# Changing a nanobody at the surface of a sulfurtransferase

The surface this nanobody covers comes from both ends of its target, a sulfurtransferase sequence from Hyphomicrobiales. An early helix presents glutamate, histidine and hydrophobic side chains. Beside it, a short helix runs into a loop near the C-terminus, with aromatic rings and exposed backbone.

Target: MHADELTPEQAWHALVDRPSARLVDVRTEPEWLYVGEPDIAGTSKPLLKICWHVFPTMTVNEGFIDQLRASASPDDMLLFLCRSGGRSLAAARAAAAAGYRHAYSIAGGFEGPVDERGHRSTREGWKFAGLPWKQP

Starting nanobody: QVQLVESGGGLVQAGGTLKLSCAASGSISGIRYMAWYRQAPGKQRELVASIFISGRIFYADSVKGRFTISKDNAENTLYLRMNSLKPEDTAVYYCKANIPGRRGSAEYWGQGTQVTVSS

In silico complex, binder last:
């Protein structure tokens, strides 16, 4: 199975228009708690939170696929989100290998890559695109 | 804060054309996403068209090919040109803008403009 990439804009459009689209945040719990998260309440869909790396060891979550199966069907359109695109690509590839036919990584992730000044969300990502988000 | 004021609504015959405007004023430099939504009586508000800071544009399937969203950055005005109007396009049309905030996105809405399409 091959995983594809979508832009944050494409992922948002899919979430709004497609009943089978699911947003899967594969960041760690400290990131959800202290960085904030996408706000998809307007889509009437839950944000699925399934870490790719387990905090604090930062090893790959051996239960990732089992947790995904508990939350989503193989026919769902899975949109994986991480900080800047790396973990979400790995997660999408793992889902595709496990039989999820519509697995996508969101390019640029939630915060986007660091620019020359050490800032994020200046060039790409969910926040840069102006999509809804919140921080506790 | 941001103020959004819609105009250009009205009564039009089926097959007709209208152009809606949404003038943005106030603290507008942070706007990264603007959209048109509509709400018909007894229905939920639905997305019609959106434009992102990247320049990407998206349309709902029900209006694709008939409606055109555009933005004049010099005038800070969002437009919706509606061609081939149908009675089912009858709704209050709302302008929306999103701005990044310290604790999340800030959403701003206009008061809406009525579009009525008679058969």
């Amino acid at each position: 199975m091959h995983a594809d990439e979508l832009t944050p804009e494409q992922a948002w459009h899919a979430l709004v228009d497609r009943p089978s689209a699911r947003l899967v945040d594969v960041r760690t719990e400290p990131e959800w708690l202290y960085v904030g998260e996408p706000d998809i309440a307007g889509t009437s869909k839950p944000l699925l939170k399934i870490c790719w790396h387990v905090f604090p060891t930062m090893t790959v979550n051996e239960g990732f696929i089992d947790q995904l199966r508990a939350s989503a069907s193989p026919d769902d359109m899975l949109l994986f989100l991480c900080r800047s695109g790396g973990r979400s690509l790995a997660a999408a590839r793992a889902a595709a290998a496990a039989g999820y036919r519509h697995a996508y990584s969101i390019a640029g992730g939630f915060e986007g890559p660091v620019d020359e000044r050490g800032h994020r969300s200046t060039r790409e990502g969910w926040k840069f695109a102006g999509l809804p988000w919140k921080q506790p | 804060q941001v103020q959004l004021v819609e105009s250009g609504g009205g009564l039009v015959q089926a097959g007709g054309t209208l152009k809606l405007s949404c003038a943005a004023s106030g603290s507008i430099s942070g706007i990264r996403y603007m959209a048109w939504y509509r709400q018909a009586p007894g229905k939920q508000r639905e997305l019609v068209a959106s434009i992102f800071i990247s320049g990407r544009i998206f349309y709902a399937d029900s209006v694709k090919g008939r409606f055109t969203i555009s933005k004049d950055n010099a005038e800070n005005t969002l437009y919706l040109r509606m061609n081939s109007l149908k009675p089912e396009d009858t709704a209050v049309y709302y302008c929306k803008a999103n701005i990044p905030g310290r604790r999340g996105s800030a959403e701003y809405w206009g008061q809406g403009t009525q579009v009525t399409v008679s058969s």

Numbering is sequential along each chain, with no antibody scheme. All structures and binding effects here are model predictions, and experiments might show something different.

At the start, the binder's CDR2 and framework L47 cover the target's T7, E9, H13 and V16. CDR1 faces target S121, F128 and G130, while CDR3 follows G130 through Q135. Each candidate is made from the working design, the best so far, and compared with it.

## I53R and R103G

The binder with I53R and R103G is a weaker predicted hit than the working design. Binder I53 originally grazes target F128, and R103 forms a backbone hydrogen bond with target Q135. Glycine could keep that bond but may loosen CDR3. The candidate has no reliable placement, and the two effects cannot be separated.

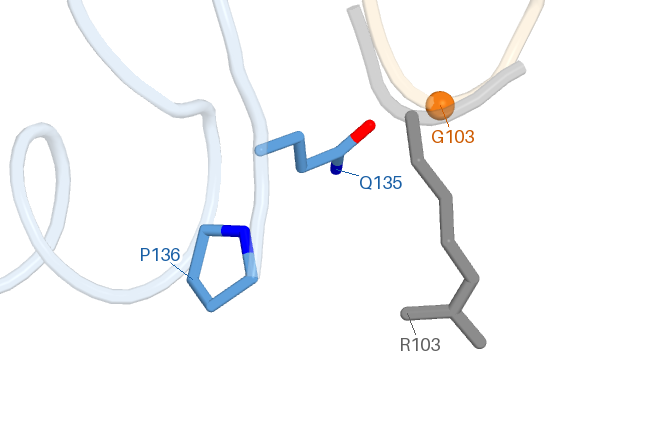
R103G near target Q135 and P136, with the old side chain gray, the new one orange and target residues blue. Throughout, dashed lines are the polar contacts of just the one model drawn; the text counts only contacts that most of the models share.

## F52R

F52R, in CDR2, strongly disfavors predicted binding. The binder's phenylalanine rests against target E9 and L131, spanning both parts of the site. Arginine might seem a good partner for glutamate, but the model cannot dock this candidate confidently. A flat, nonpolar ring probably suits the space better.

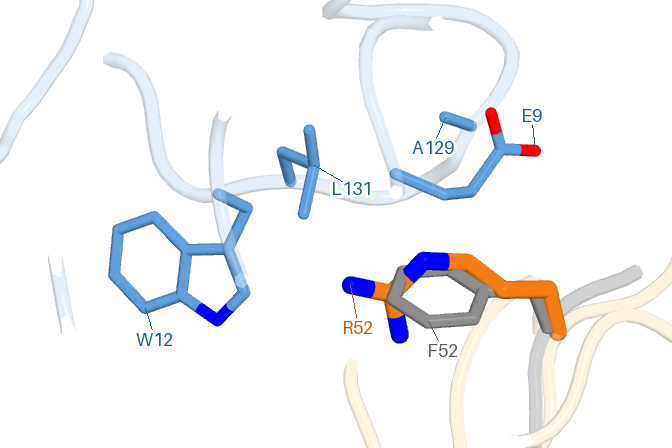
F52R laid onto the earlier pose, near target E9, W12 and L131.

## N98W

The binder bearing N98W falls far short of the working design in the predictions. N98, in CDR3, hydrogen-bonds to the backbone of target G130. Tryptophan is probably too bulky for such a close approach, and no convincing complex emerges.

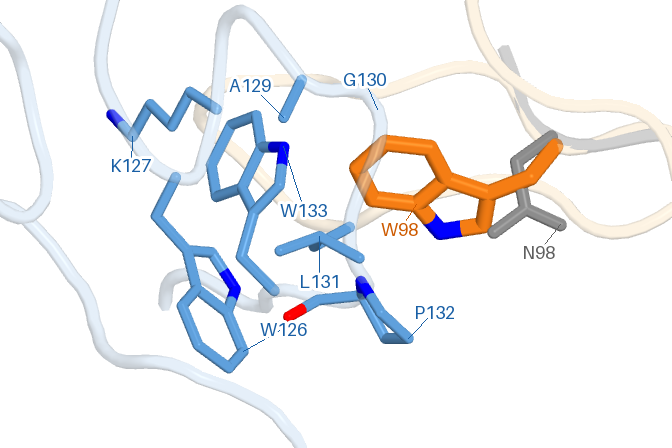
N98W laid onto the earlier pose, near target G130, L131 and P132.

## R56N and G101Y

For R56N with G101Y, the computed call is very unfavorable. Binder R56 lies along target T7 and E9, while G101 just brushes target W133. Asparagine shortens the reach of CDR2, and tyrosine adds bulk to CDR3. Either could explain why the binding mode becomes uncertain.

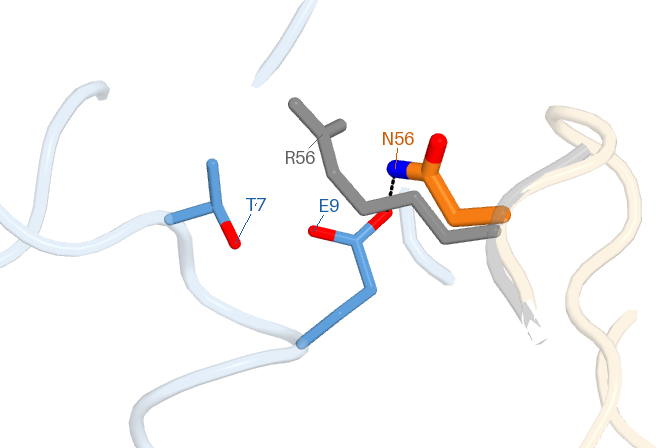
R56N beside target T7 and E9.

## Y33D

Taken on its own, Y33D appears to disfavor predicted binding sharply. The CDR1 tyrosine lies over target G130, where the absence of a side chain lets a ring come close. Aspartate replaces that broad face with a small charge that is costly to bury, which may be why no dependable pose results.

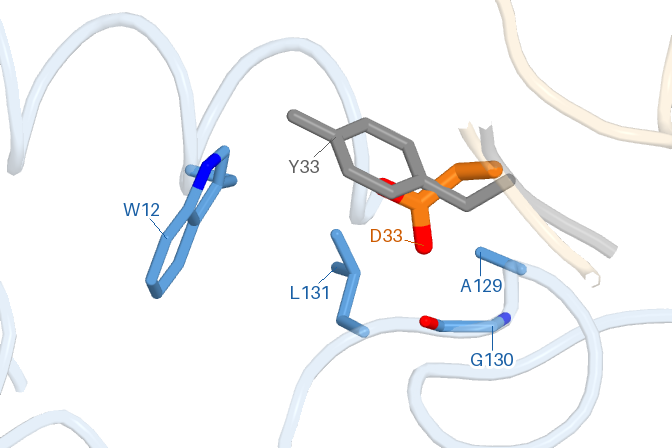
Y33D near target W12, G130 and L131.

## R102P and S105G

With R102P and S105G, the binder is a much weaker predicted hit. Binder R102 only skims target W133 and Q135, but S105 hydrogen-bonds to the backbone of L131 and W133. Glycine removes its hydroxyl, while proline constrains the loop nearby. The resulting placement is unreliable, and either change could be responsible.

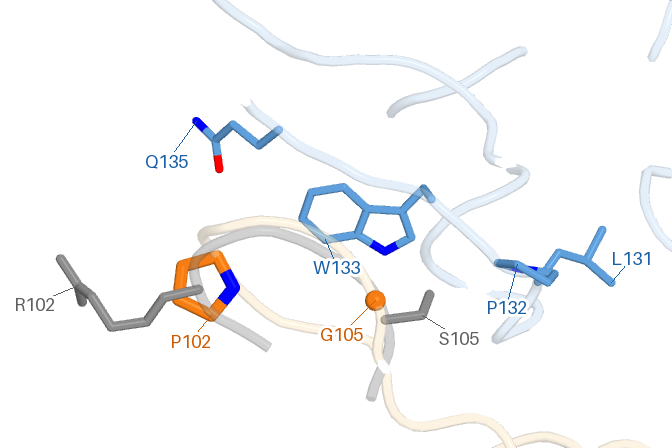
S105G and R102P beside target L131, P132, W133 and Q135.

## R32K

R32K, in CDR1, heavily disfavors binding in the model. The binder's arginine leans on target F128 and hydrogen-bonds to the backbone of S121. Lysine keeps the charge, yet the candidate finds no clear seat. Arginine's flat, hydrogen-bonding tip may matter more than charge alone.

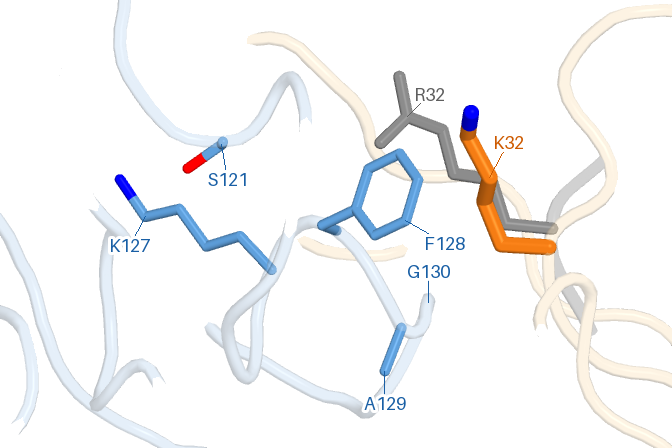
R32K near target S121, F128 and G130.

## Y59F and N98Q

The binder bearing Y59F and N98Q is predicted to underperform by a wide margin, and its pose is unresolved. Binder Y59 has only glancing contact with target H13. Glutamine keeps N98's amide but extends it, possibly spoiling the bond to the target's G130 backbone. The loss of the tyrosine hydroxyl could also contribute.

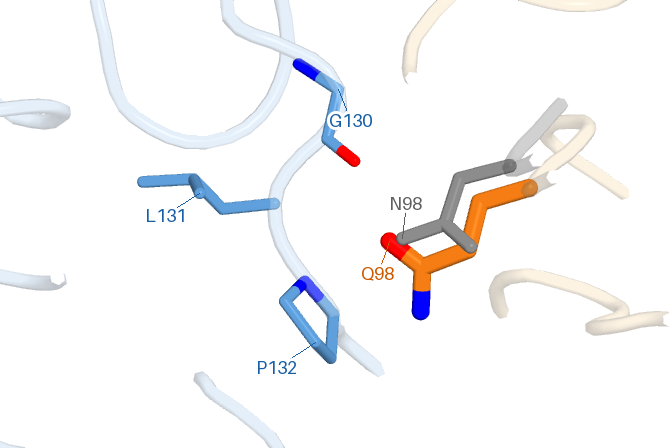
N98Q beside target G130, L131 and P132.

## F52Y and S54F

The predicted verdict on F52Y with S54F is strongly unfavorable. Both binder positions meet target E9, F52 through its ring and S54 through a hydrogen bond. The pair removes that hydrogen-bond donor and adds bulk at both sites. Crowding is plausible, though the complex is too uncertain to show it.

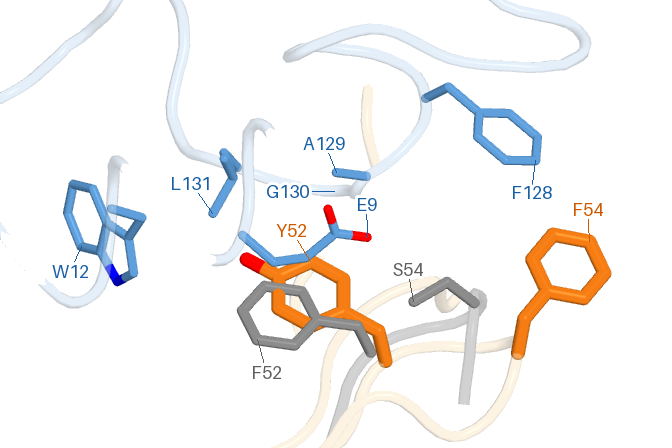
F52Y and S54F laid onto the earlier pose, near target E9, F128 and L131.

## F58L

By itself, F58L appears to favor predicted binding greatly. In CDR2, leucine keeps phenylalanine's contacts with target E9 and H13 and also reaches Q10. Binder L47 now touches H13, S50 hydrogen-bonds to it, and Y33 hydrogen-bonds to target W12, although F52 loses contact with L131.

The smaller, branched side chain seems to let the binder settle more closely against the helix. F58L is carried forward into the working design.

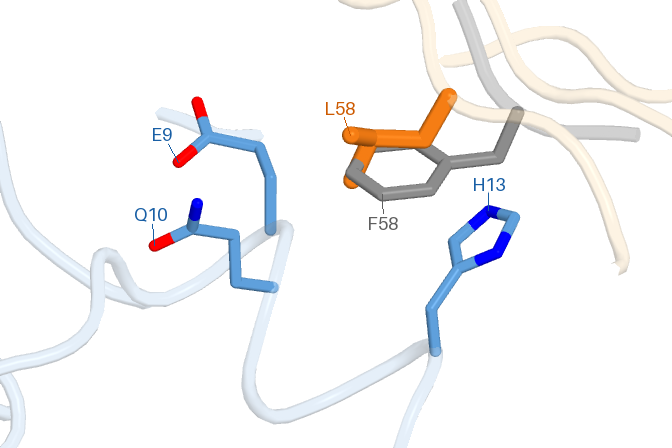
F58L against target E9, Q10 and H13.

## F52Y

The binder with F52Y is a far weaker predicted hit than the new working design. Tyrosine still meets target E9, and binder R102 gains a backbone hydrogen bond to Q135. However, Y33 loses its bond to target W12, and S50 lets go of H13. One added hydroxyl apparently disturbs the fit along the helix.

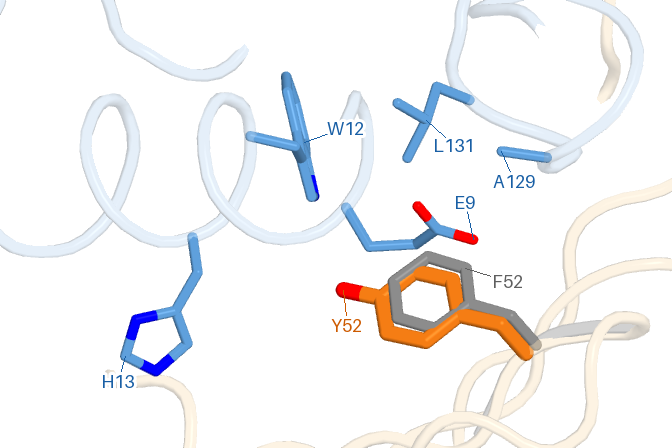
F52Y near target E9, W12 and H13.

## I53R

I53R, in CDR2, is expected to disfavor binding severely. In the working design, binder I53 sits against the ring of target F128. Arginine swaps a compact hydrophobic partner for a long, charged one, possibly repelled by nearby target K127. The model cannot settle on a pose.

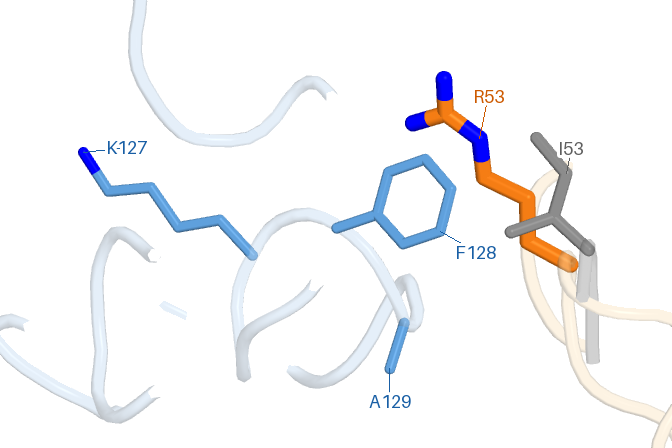
I53R near target K127, F128 and A129.

## S105G

The binder bearing S105G badly underperforms the working design in the model, with no trustworthy placement. Binder S105 nestles against target P132 and hydrogen-bonds to L131 and W133. Glycine could retain the backbone-to-backbone bond, so the lost hydroxyl or added flexibility is the likely cost.

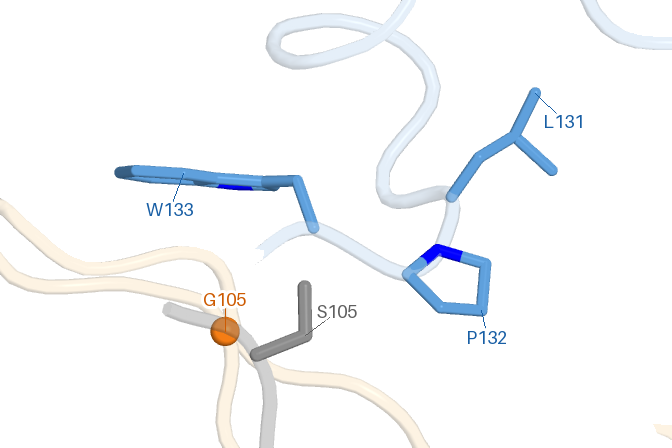
S105G beside target L131, P132 and W133.

## R32N

For R32N, the computed call is very unfavorable. Binder R32 touches target G130 in the working design, and asparagine does too. Around it, F52 regains target L131, but Y33 leaves G130 and I53 leaves F128. As lysine also fares poorly, arginine's particular shape may help seat the neighboring residues.

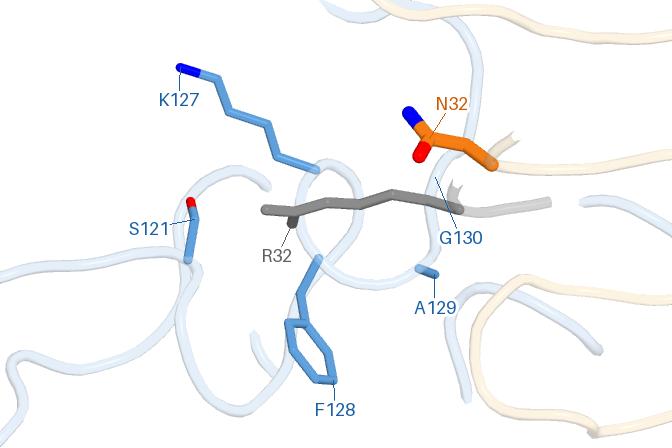
R32N near target K127, F128 and G130.

## R32L and S105W

Taken together, R32L and S105W appear to weaken predicted binding drastically. Leucine removes the binder's arginine beside target G130, and tryptophan removes its hydroxyl beside L131 and W133. Both trade polar chemistry for hydrophobic surface. With no credible docking, their shares of the loss are unknown.

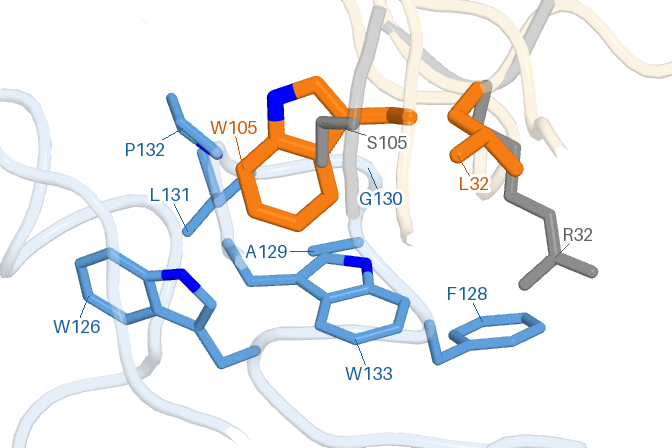
S105W and R32L laid onto the earlier pose, near target F128, G130 and W133.

## S105W

With S105W alone, the binder is a much weaker predicted hit and again lacks a convincing pose. Binder S105 fits closely against target L131, P132 and W133, probably leaving no room for an indole. This change is enough for a large loss, so the previous candidate says little about R32L.

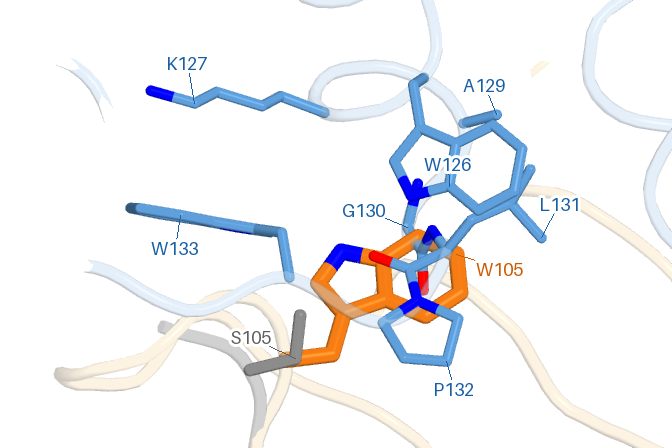
S105W laid onto the earlier pose, near target L131, P132 and W133.

## S50H and R56N

S50H with R56N, both in CDR2, strongly disfavors predicted binding. Binder S50 touches and hydrogen-bonds to target H13, while R56 lies along T7 and forms a salt bridge with E9. Histidine may crowd H13, and asparagine cannot make the salt bridge. The pose is uncertain, and neither change is isolated.

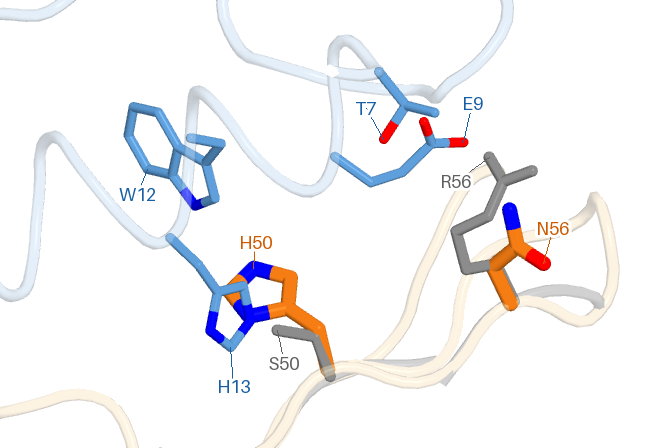
S50H and R56N laid onto the earlier pose, near target T7, E9 and H13.

## R56I and S105T

The binder bearing R56I and S105T is predicted to outperform the working design. Isoleucine stays against target E9 but gives up the salt bridge and the T7 contact. Threonine keeps serine's bonds to the target's L131 and W133 backbone and its contact with P132, while dropping another hydrogen bond to W133. Binder R32 gains a bond to the F128 backbone and F52 reaches H13, though Y33 loses its bond to W12.

Both new side chains branch close to the backbone, which may steady their loops, but neither can be credited separately. Both changes are kept.

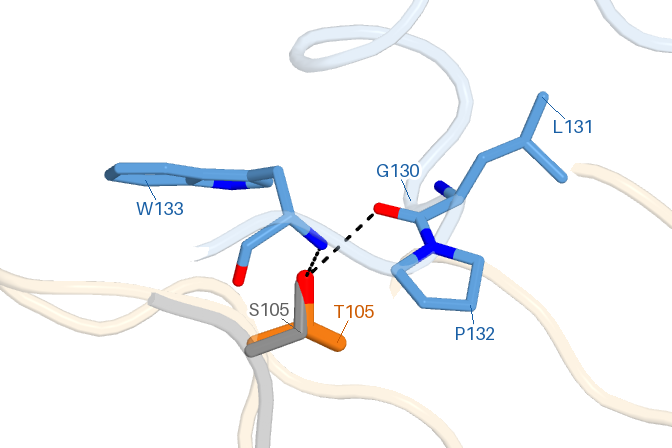
S105T beside target G130, L131, P132 and W133.

## The final design

The best design overall carries R56I, F58L and S105T. Its predicted binding is far better than that of the start, and its interface is modelled with confidence.

Final nanobody: QVQLVESGGGLVQAGGTLKLSCAASGSISGIRYMAWYRQAPGKQRELVASIFISGIILYADSVKGRFTISKDNAENTLYLRMNSLKPEDTAVYYCKANIPGRRGTAEYWGQGTQVTVSS

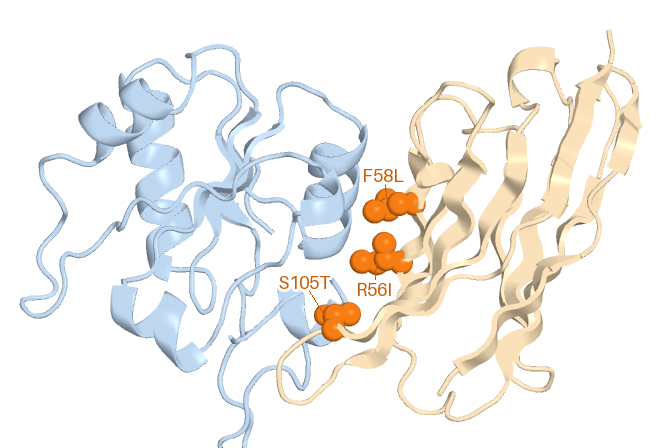
The final complex, with the target pale blue, the binder pale orange and the side chains that differ from the start as orange spheres.

## What this target wants

Along the target's early helix, the predictions favor nonpolar side chains interspersed with small hydroxyls. Binder L58 covers E9, Q10 and H13, and L47 covers H13 and V16. F52 links the helix to L131, while S50 and S54 hydrogen-bond to H13 and E9. A salt bridge from binder position 56 appears dispensable, at least with isoleucine there and threonine at 105.

Around target F128 and G130, the model prefers the binder's R32, aromatic Y33 and hydrophobic I53. Along the target's terminal loop, it favors short polar side chains that reach the backbone: N98 for G130, and a serine or threonine at 105 for L131 and W133. Binder R103 adds a backbone bond to Q135.

The predictions argue against new charges at binder positions 33, 52 and 53, tryptophan at 98 or 105, and glycine at 105. Even the conservative R32K and F52Y are costly, so the favored design matches this surface in shape as well as chemistry.